Side-chain substitutions in a minibinder against a Bacillaceae RNA polymerase

The target is an RNA polymerase sequence from Bacillaceae, possibly a single domain: MGLVQRLKEKQESALSELMQLYGDYLLRTAVLLLKDRQAAEEAVQDAFITAYEKINQLEDDDKVKSWMTAILVNRCRAQMRKRNWKHVFLSFDLVERFREDDLHRGPEESLLLLAENQHLSSAIQELNYKYREAIILFYFNEMKISEISEQLNVNENTVKARLSRGRSLLKEILMRGGDESGEGKIKKTAR

The starting design is a 65-residue minibinder: MSEEIEELLRAILRQFVEAEKKGDEEKAHYALRGLVRTIWLYQTYGKSPENYKKIVKYAKDFLAQ

Backbone model:
Amino acid sequence: MGLVQRLKEKQESALSELMQLYGDYLLRTAVLLLKDRQAAEEAVQDAFITAYEKINQLEDDDKVKSWMTAILVNRCRAQMRKRNWKHVFLSFDLVERFREDDLHRGPEESLLLLAENQHLSSAIQELNYKYREAIILFYFNEMKISEISEQLNVNENTVKARLSRGRSLLKEILMRGGDESGEGKIKKTAR
Amino acid sequence: MSEEIEELLRAILRQFVEAEKKGDEEKAHYALRGLVRTIWLYQTYGKSPENYKKIVKYAKDFLAQ
């Protein structure tokens, strides 16, 4: 009996297994989207609670990962809308604090974060949300363009344009960090 | 050991940047997917020496194309 079926039967151990399988995956997605570890942890916890309550709505057991990702993304989008309203009414010093310390990192997380991952993650977090969201869903969550289109309620050409622009912006951000030593000047002629 | 994977990740990142500079969207897409996938595999499974070897091979095979 598979994990999803045991979850549909409300077996308590099935929820724990689901969290072990997908907890880190979903948390990394939420941290990248929200830039706030505490908010990301709340979104992930809410996503697992939602999954436990609504697992019978999952028609294809093989799609549990994409289904959970959709639940999480909806939670993260709601958090971002709430933050935008709060940001409009927030004082200046709260905005300054966010810019200085977007992520909390413990010693264990430092061991798991490679320099290259830190550079890529930081560059992604510099993107405006619509580009950041598209890049994360496509490259980190490996969703198809059609799935992203349905999740975000935009047409596929819009998703493709966001991905293309997002990659171009990432390249610019990444070059800023490594531009100094002339390595940004590779031969332009076709080979 | 971790130095080898870092060197491979830097090479993949360089491929991404160069492909974007040339406007080669297909290669840029391929490079970014490989970069993200290798980082994820390493972060998730890289503490195991056996898995680390497989991750390094994945990255090397990726760069060889």

The site on the target is almost entirely helical. It offers nonpolar surface at Leu120, Tyr139, Phe140, Leu170, Leu174 and Met175, mixed with polar and charged groups such as Arg28, Asn117, Glu142, Arg167 and Lys171. The starting binder meets it with the first two of its three helices.

All structures and binding effects here are computed predictions, with no experimental measurement behind them. Each mutant is made from the best design so far, the incumbent, and compared with it. Substitutions are always in the binder.

1. If the Arg37→Lys mutant were built, would it bind better than the starting design? Probably not; the two are predicted to be even. Arg37, on the binder's second helix, forms a salt bridge with the target's Glu142, and lysine makes the same pairing. Either positive side chain seems to satisfy that carboxylate. The starting design remains the incumbent.

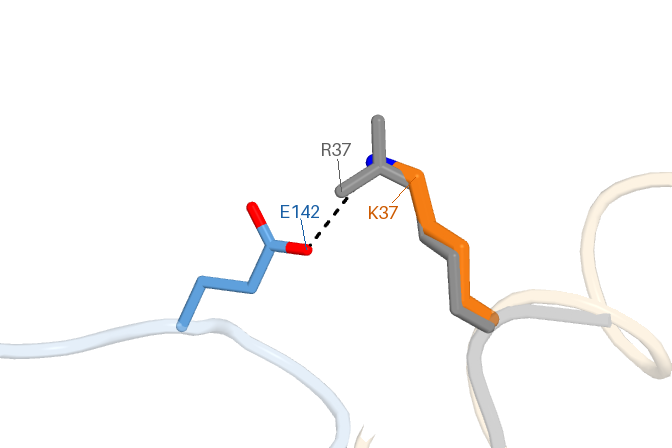
Arg37→Lys beside the target's Glu142, with the old side chain in gray, the new one in orange and the target in blue. These views use one predicted model apiece and draw its polar contacts as dashes; some don't hold up in repeat predictions, and the text doesn't count them.

2. What would Lys21→Arg do to target engagement? Probably nothing, by the prediction. Lys21, on the first helix, rests against the target's Met175, whereas arginine only grazes the target's Lys171. Elsewhere, the binder's Gln43 loses its hydrogen bond to the target's Arg28. Neither lost contact appears to count for much, and Lys21 stays.

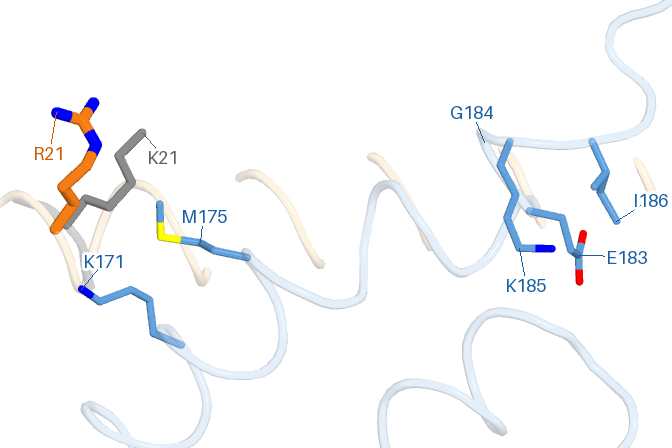
Lys21→Arg, with target residues including Lys171 and Met175.

3. Does Ile39→Gln help or hurt? It is predicted to help. Isoleucine, on the second helix, lies against the target's Asn117 but cannot hydrogen-bond to it. Glutamine bonds to both the side chain and the backbone of that asparagine and also contacts the target's Leu120. Matching an amide with an amide plausibly explains the gain, although the binder also shifts on the target, which may contribute. Gln39 is carried forward.

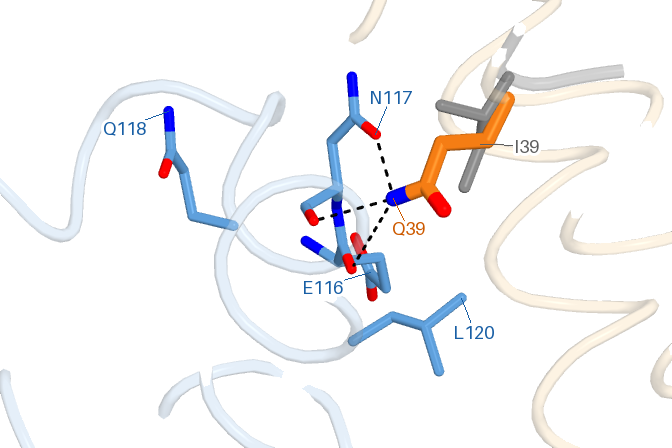
Ile39→Gln among the target's Glu116, Asn117, Gln118 and Leu120.

4. How do Glu6→Phe and Leu35→Ala together rate as a change to binding? Beneficial, most likely, according to the prediction. Position 6, on the first helix, only brushes the target's Glu116 with either side chain. On the second helix, alanine gives up most of leucine's contact with the target's Leu120. Meanwhile the binder's Leu13 moves from the target's Leu174 to Leu120, and the binder's Val17 picks up Leu174. A smaller residue at 35 may let the nonpolar surfaces settle together differently, but this pair alone cannot assign the credit. Both substitutions enter the incumbent.

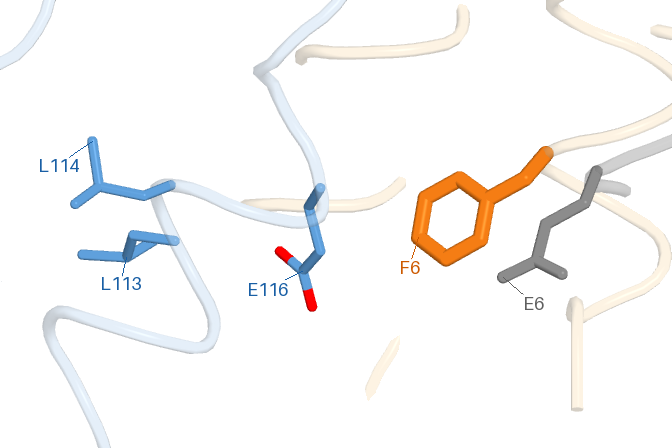
Glu6→Phe near the target's Leu113, Leu114 and Glu116.

5. If you tried Arg10→Glu with Trp40→Tyr, what would you anticipate? Essentially no change in predicted binding. In this incumbent, position 10 on the first helix has no lasting target contact with either charge. Trp40, on the second helix, spreads across the target's Asp24, Tyr25, Arg28 and Phe140, while tyrosine reaches only Arg28 and Phe140. The smaller ring may preserve the part that matters. Neither substitution is kept.

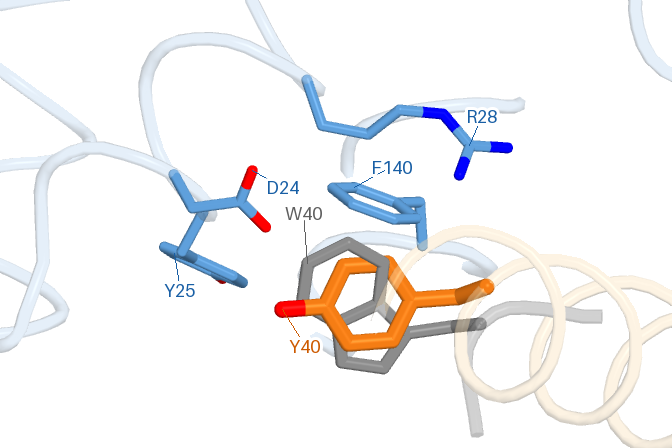
Trp40→Tyr with the target's Asp24, Tyr25, Arg28 and Phe140.

6. Would a mutant carrying Gln39→Ile and Tyr42→Phe beat the incumbent? Probably not; it is predicted to fall short. In the incumbent's current model, Gln39 sits lightly against the target's Asn117, Leu120 and Ser121, while isoleucine leans on Leu120 alone. Position 42, also on the second helix, holds no consistent contact with either ring. These contacts explain little, but mutant 3 favored glutamine in isolation, so losing the amide is the likelier cause. The incumbent stands.

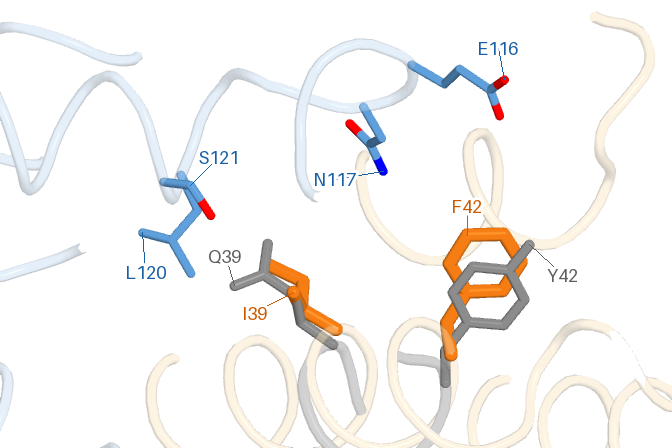
Gln39→Ile and Tyr42→Phe near the target's Glu116, Asn117, Leu120 and Ser121.

7. What consequence would Phe62→Val have for target engagement? Probably stronger engagement, as computed. Position 62 is on the third helix, and neither residue makes sustained contact with the target, so the contacts do not explain the result. A smaller side chain might alter how the binder's own helices fit together, but that is conjecture. Val62 joins the incumbent.

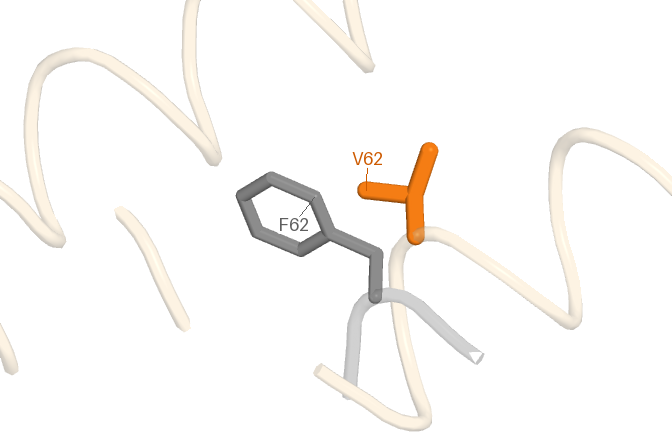
Phe62→Val, with no target residue close enough to be drawn.

8. Is Gln43→Leu a help or a hindrance? Neither, in the prediction. Gln43, on the second helix, hydrogen-bonds to the target's Arg28. Leucine cannot, and merely skims the target's Arg28 and Asn117. However, the binder's Gln39 takes up a bond to Arg28, and its Glu20 gains contact with the target's Ser168, which may offset the loss. Gln43 is retained.

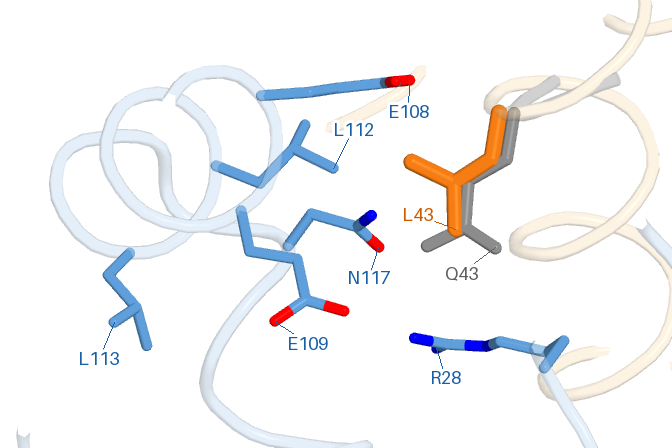
Gln43→Leu, with target residues including Arg28, Leu113 and Asn117.

9. How does Phe6→Ile rate as a modification? Most likely neutral for predicted binding. Phe6 now rests on the target's Asn117, and isoleucine lies against the target's Leu113 and Glu116 instead. The first helix seems to trade one patch of contact for another of similar worth. Phe6 stays.

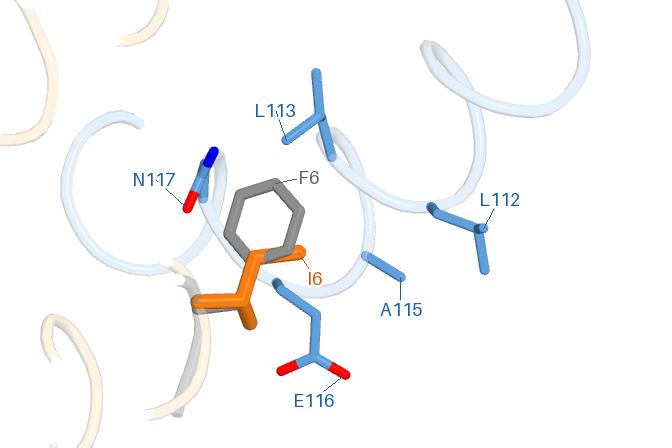
Phe6→Ile beside target residues including Leu113, Glu116 and Asn117.

10. What would you expect from Phe6→Glu, which restores the starting residue? Essentially unchanged binding in the model. Glutamate keeps only a glancing contact with the target's Asn117. The binder's Gln39 loses its bond to that residue's backbone, while the binder's Leu13 regains the target's Leu174. Since aromatic, branched and acidic side chains fare alike at position 6, the gain in mutant 4 probably owes more to Leu35→Ala. The incumbent is unchanged.

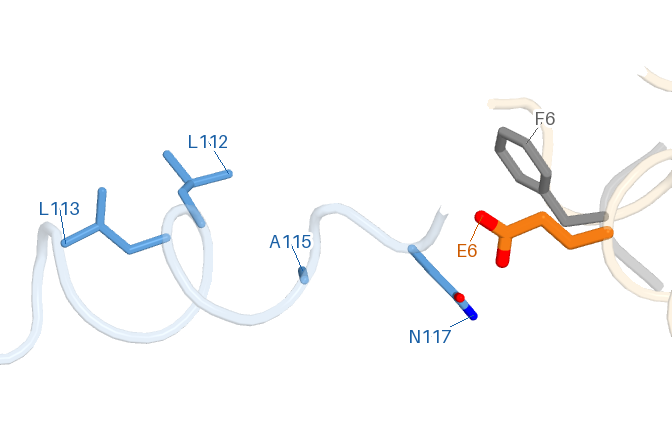
Phe6→Glu near the target's Leu112, Leu113, Ala115 and Asn117.

11. Assuming Glu3→Gln and Leu9→Phe were built together, would they outdo the incumbent? Probably not; predicted binding is level. Position 3 lies in a loop and engages the target in neither form. Leu9, on the first helix, has no stable target contact in this incumbent, whereas phenylalanine reaches the target's Leu120. Extra nonpolar contact does not automatically pay, it seems, and neither substitution is adopted.

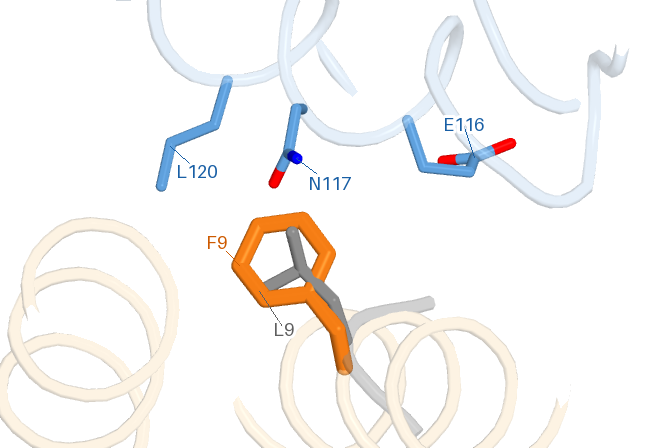
Leu9→Phe with the target's Glu116, Asn117 and Leu120.

12. What does Arg37→Lys do to engagement in the present incumbent? The prediction suggests no change. Lysine preserves the salt bridge to the target's Glu142, and the binder's Glu20 adds a contact with the target's Ser168. Together with mutant 1, this suggests that the exact shape of the positive group matters little here. Arg37 remains.

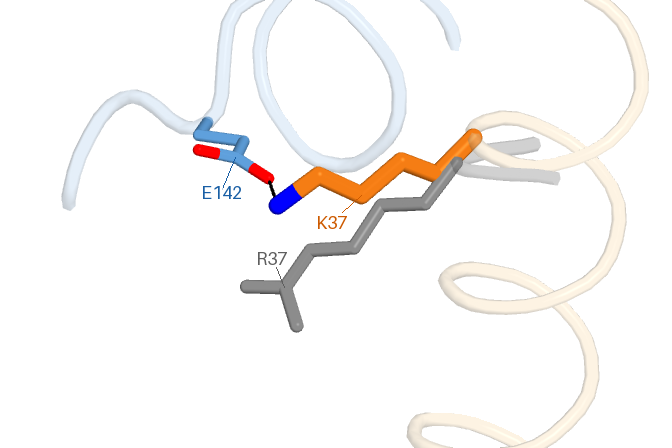
Arg37→Lys next to the target's Glu142.

13. Do Glu20→Pro and Lys47→Leu help or hurt? They hurt predicted binding badly. Glu20, on the first helix, lies against the target's Arg167 and Lys171 and forms a salt bridge with Arg167. Proline does none of this. The binder's Val17, Lys21 and Glu25 also lose packing against the target's Leu174, Met175 and Arg167, respectively. Position 47, in a loop, has no regular target contact before or after. Proline is the likelier culprit, since it removes the charge and lacks the backbone NH used in helical hydrogen bonding, but neither substitution is tested alone. Both are discarded.

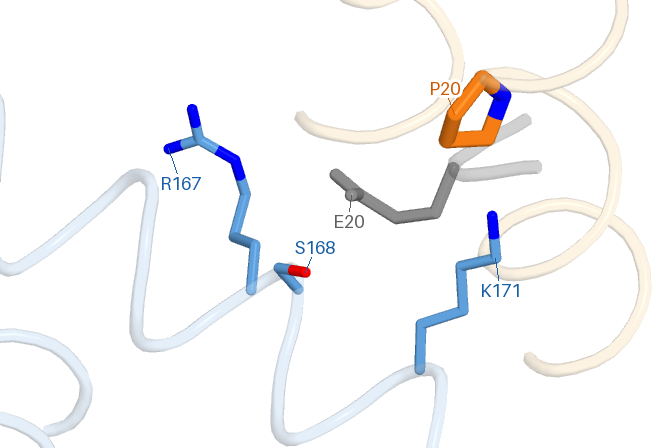
Glu20→Pro with the target's Arg167, Ser168 and Lys171.

14. How should Leu32→Ala be rated? Most likely harmful, with a large drop in predicted binding. Leu32, on the second helix, nestles among the target's Tyr139, Arg167 and Leu170. Alanine reaches only Tyr139, and the binder's neighboring Arg33 loses its own packing against that ring. A new contact between the binder's Gln39 and the target's Leu120 does not compensate. The lone methyl group probably leaves a hollow in the middle of the interface. Leu32 stays.

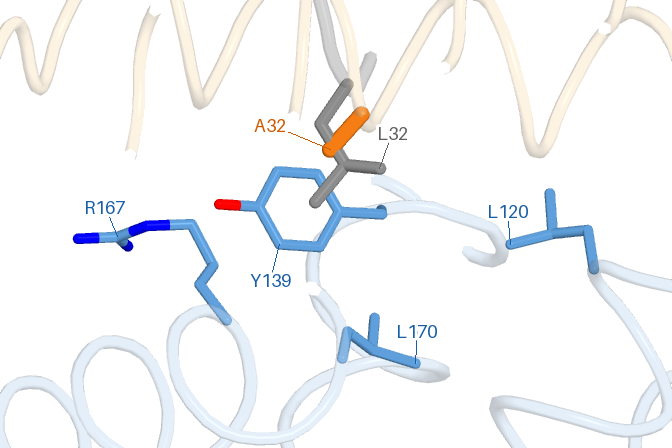
Leu32→Ala among the target's Leu120, Tyr139, Arg167 and Leu170.

15. If you combined Arg33→Lys with Gln43→Leu, what outcome would you anticipate? Essentially no change in computed binding. Arg33, on the second helix, contacts the target's Phe138 and Tyr139, hydrogen-bonds to the Phe138 backbone and forms a salt bridge with the target's Glu142. Lysine retains only the Tyr139 contact. Leu43 again gives up the bond to the target's Arg28, while the binder's Gln39 gains contact with the target's Leu120. The lost polar interactions may be worth little because water competes for them, though the contacts alone do not explain the tie. The incumbent holds.

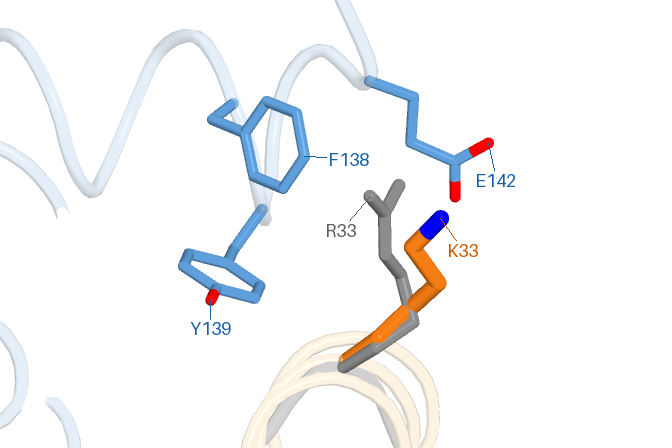
Arg33→Lys beside the target's Phe138, Tyr139 and Glu142.

16. Would Val17→Ile plus Ala28→Ser bind better than the incumbent? Probably not; they come out even in the prediction. On the first helix, isoleucine meets the same target residues as valine: Lys171, Leu174 and Met175. On the second, serine just brushes the target's Arg167, as alanine does, although the binder's Glu25 stops packing against that arginine. Both positions appear to have room for a little more bulk, but neither substitution is kept.

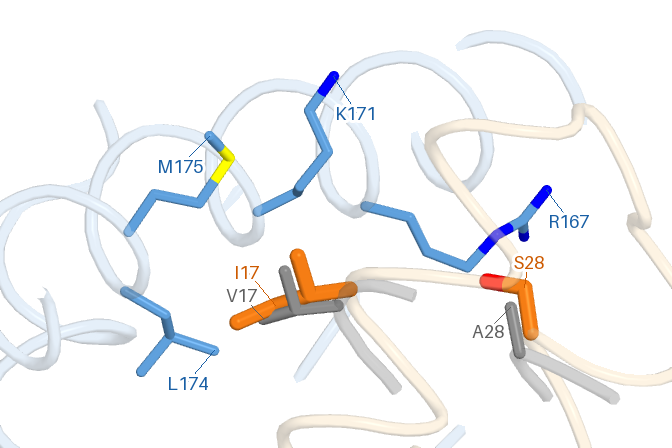
Val17→Ile and Ala28→Ser with the target's Arg167, Lys171, Leu174 and Met175.

The best design overall is mutant 7, which carries Glu6→Phe, Leu35→Ala, Ile39→Gln and Phe62→Val. It is predicted to bind far better than the starting design, and its interface is modelled with confidence.

Its sequence is: MSEEIFELLRAILRQFVEAEKKGDEEKAHYALRGAVRTQWLYQTYGKSPENYKKIVKYAKDVLAQ

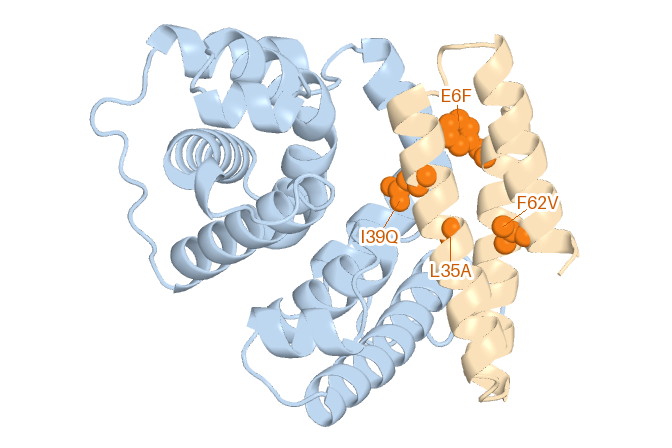
The whole final complex, with the target in pale blue, the binder in pale orange and the side chains that differ from the start as orange spheres.

So what does this target want from a binder? The predictions favor a substantial nonpolar side chain at binder position 32, where leucine fills the space among the target's Tyr139, Arg167 and Leu170. At position 39 they prefer glutamine to isoleucine, probably because it can hydrogen-bond to the target's Asn117 and Ser121. Both lessons rest on single substitutions. Paired substitutions suggest, less firmly, keeping glutamate at 20 opposite the target's Arg167 and using a small residue at 35 near its Leu120. Valine is also favored over phenylalanine at 62, for reasons the interface does not reveal.

Around these positions, the binder's Phe16 and Val17 cover the target helix bearing Lys171 and Leu174, while its His29 and Val36 meet the target's Tyr139. Of these, only position 17 is varied, and it accepts valine or isoleucine. The predictions likewise allow either lysine or arginine at 33 and 37, either tryptophan or tyrosine at 40, and quite different side chains at 6 and 43. What they argue against is shrinking Leu32 to alanine, returning position 39 to isoleucine and, most likely, breaking the first helix and its salt bridge with a proline at 20.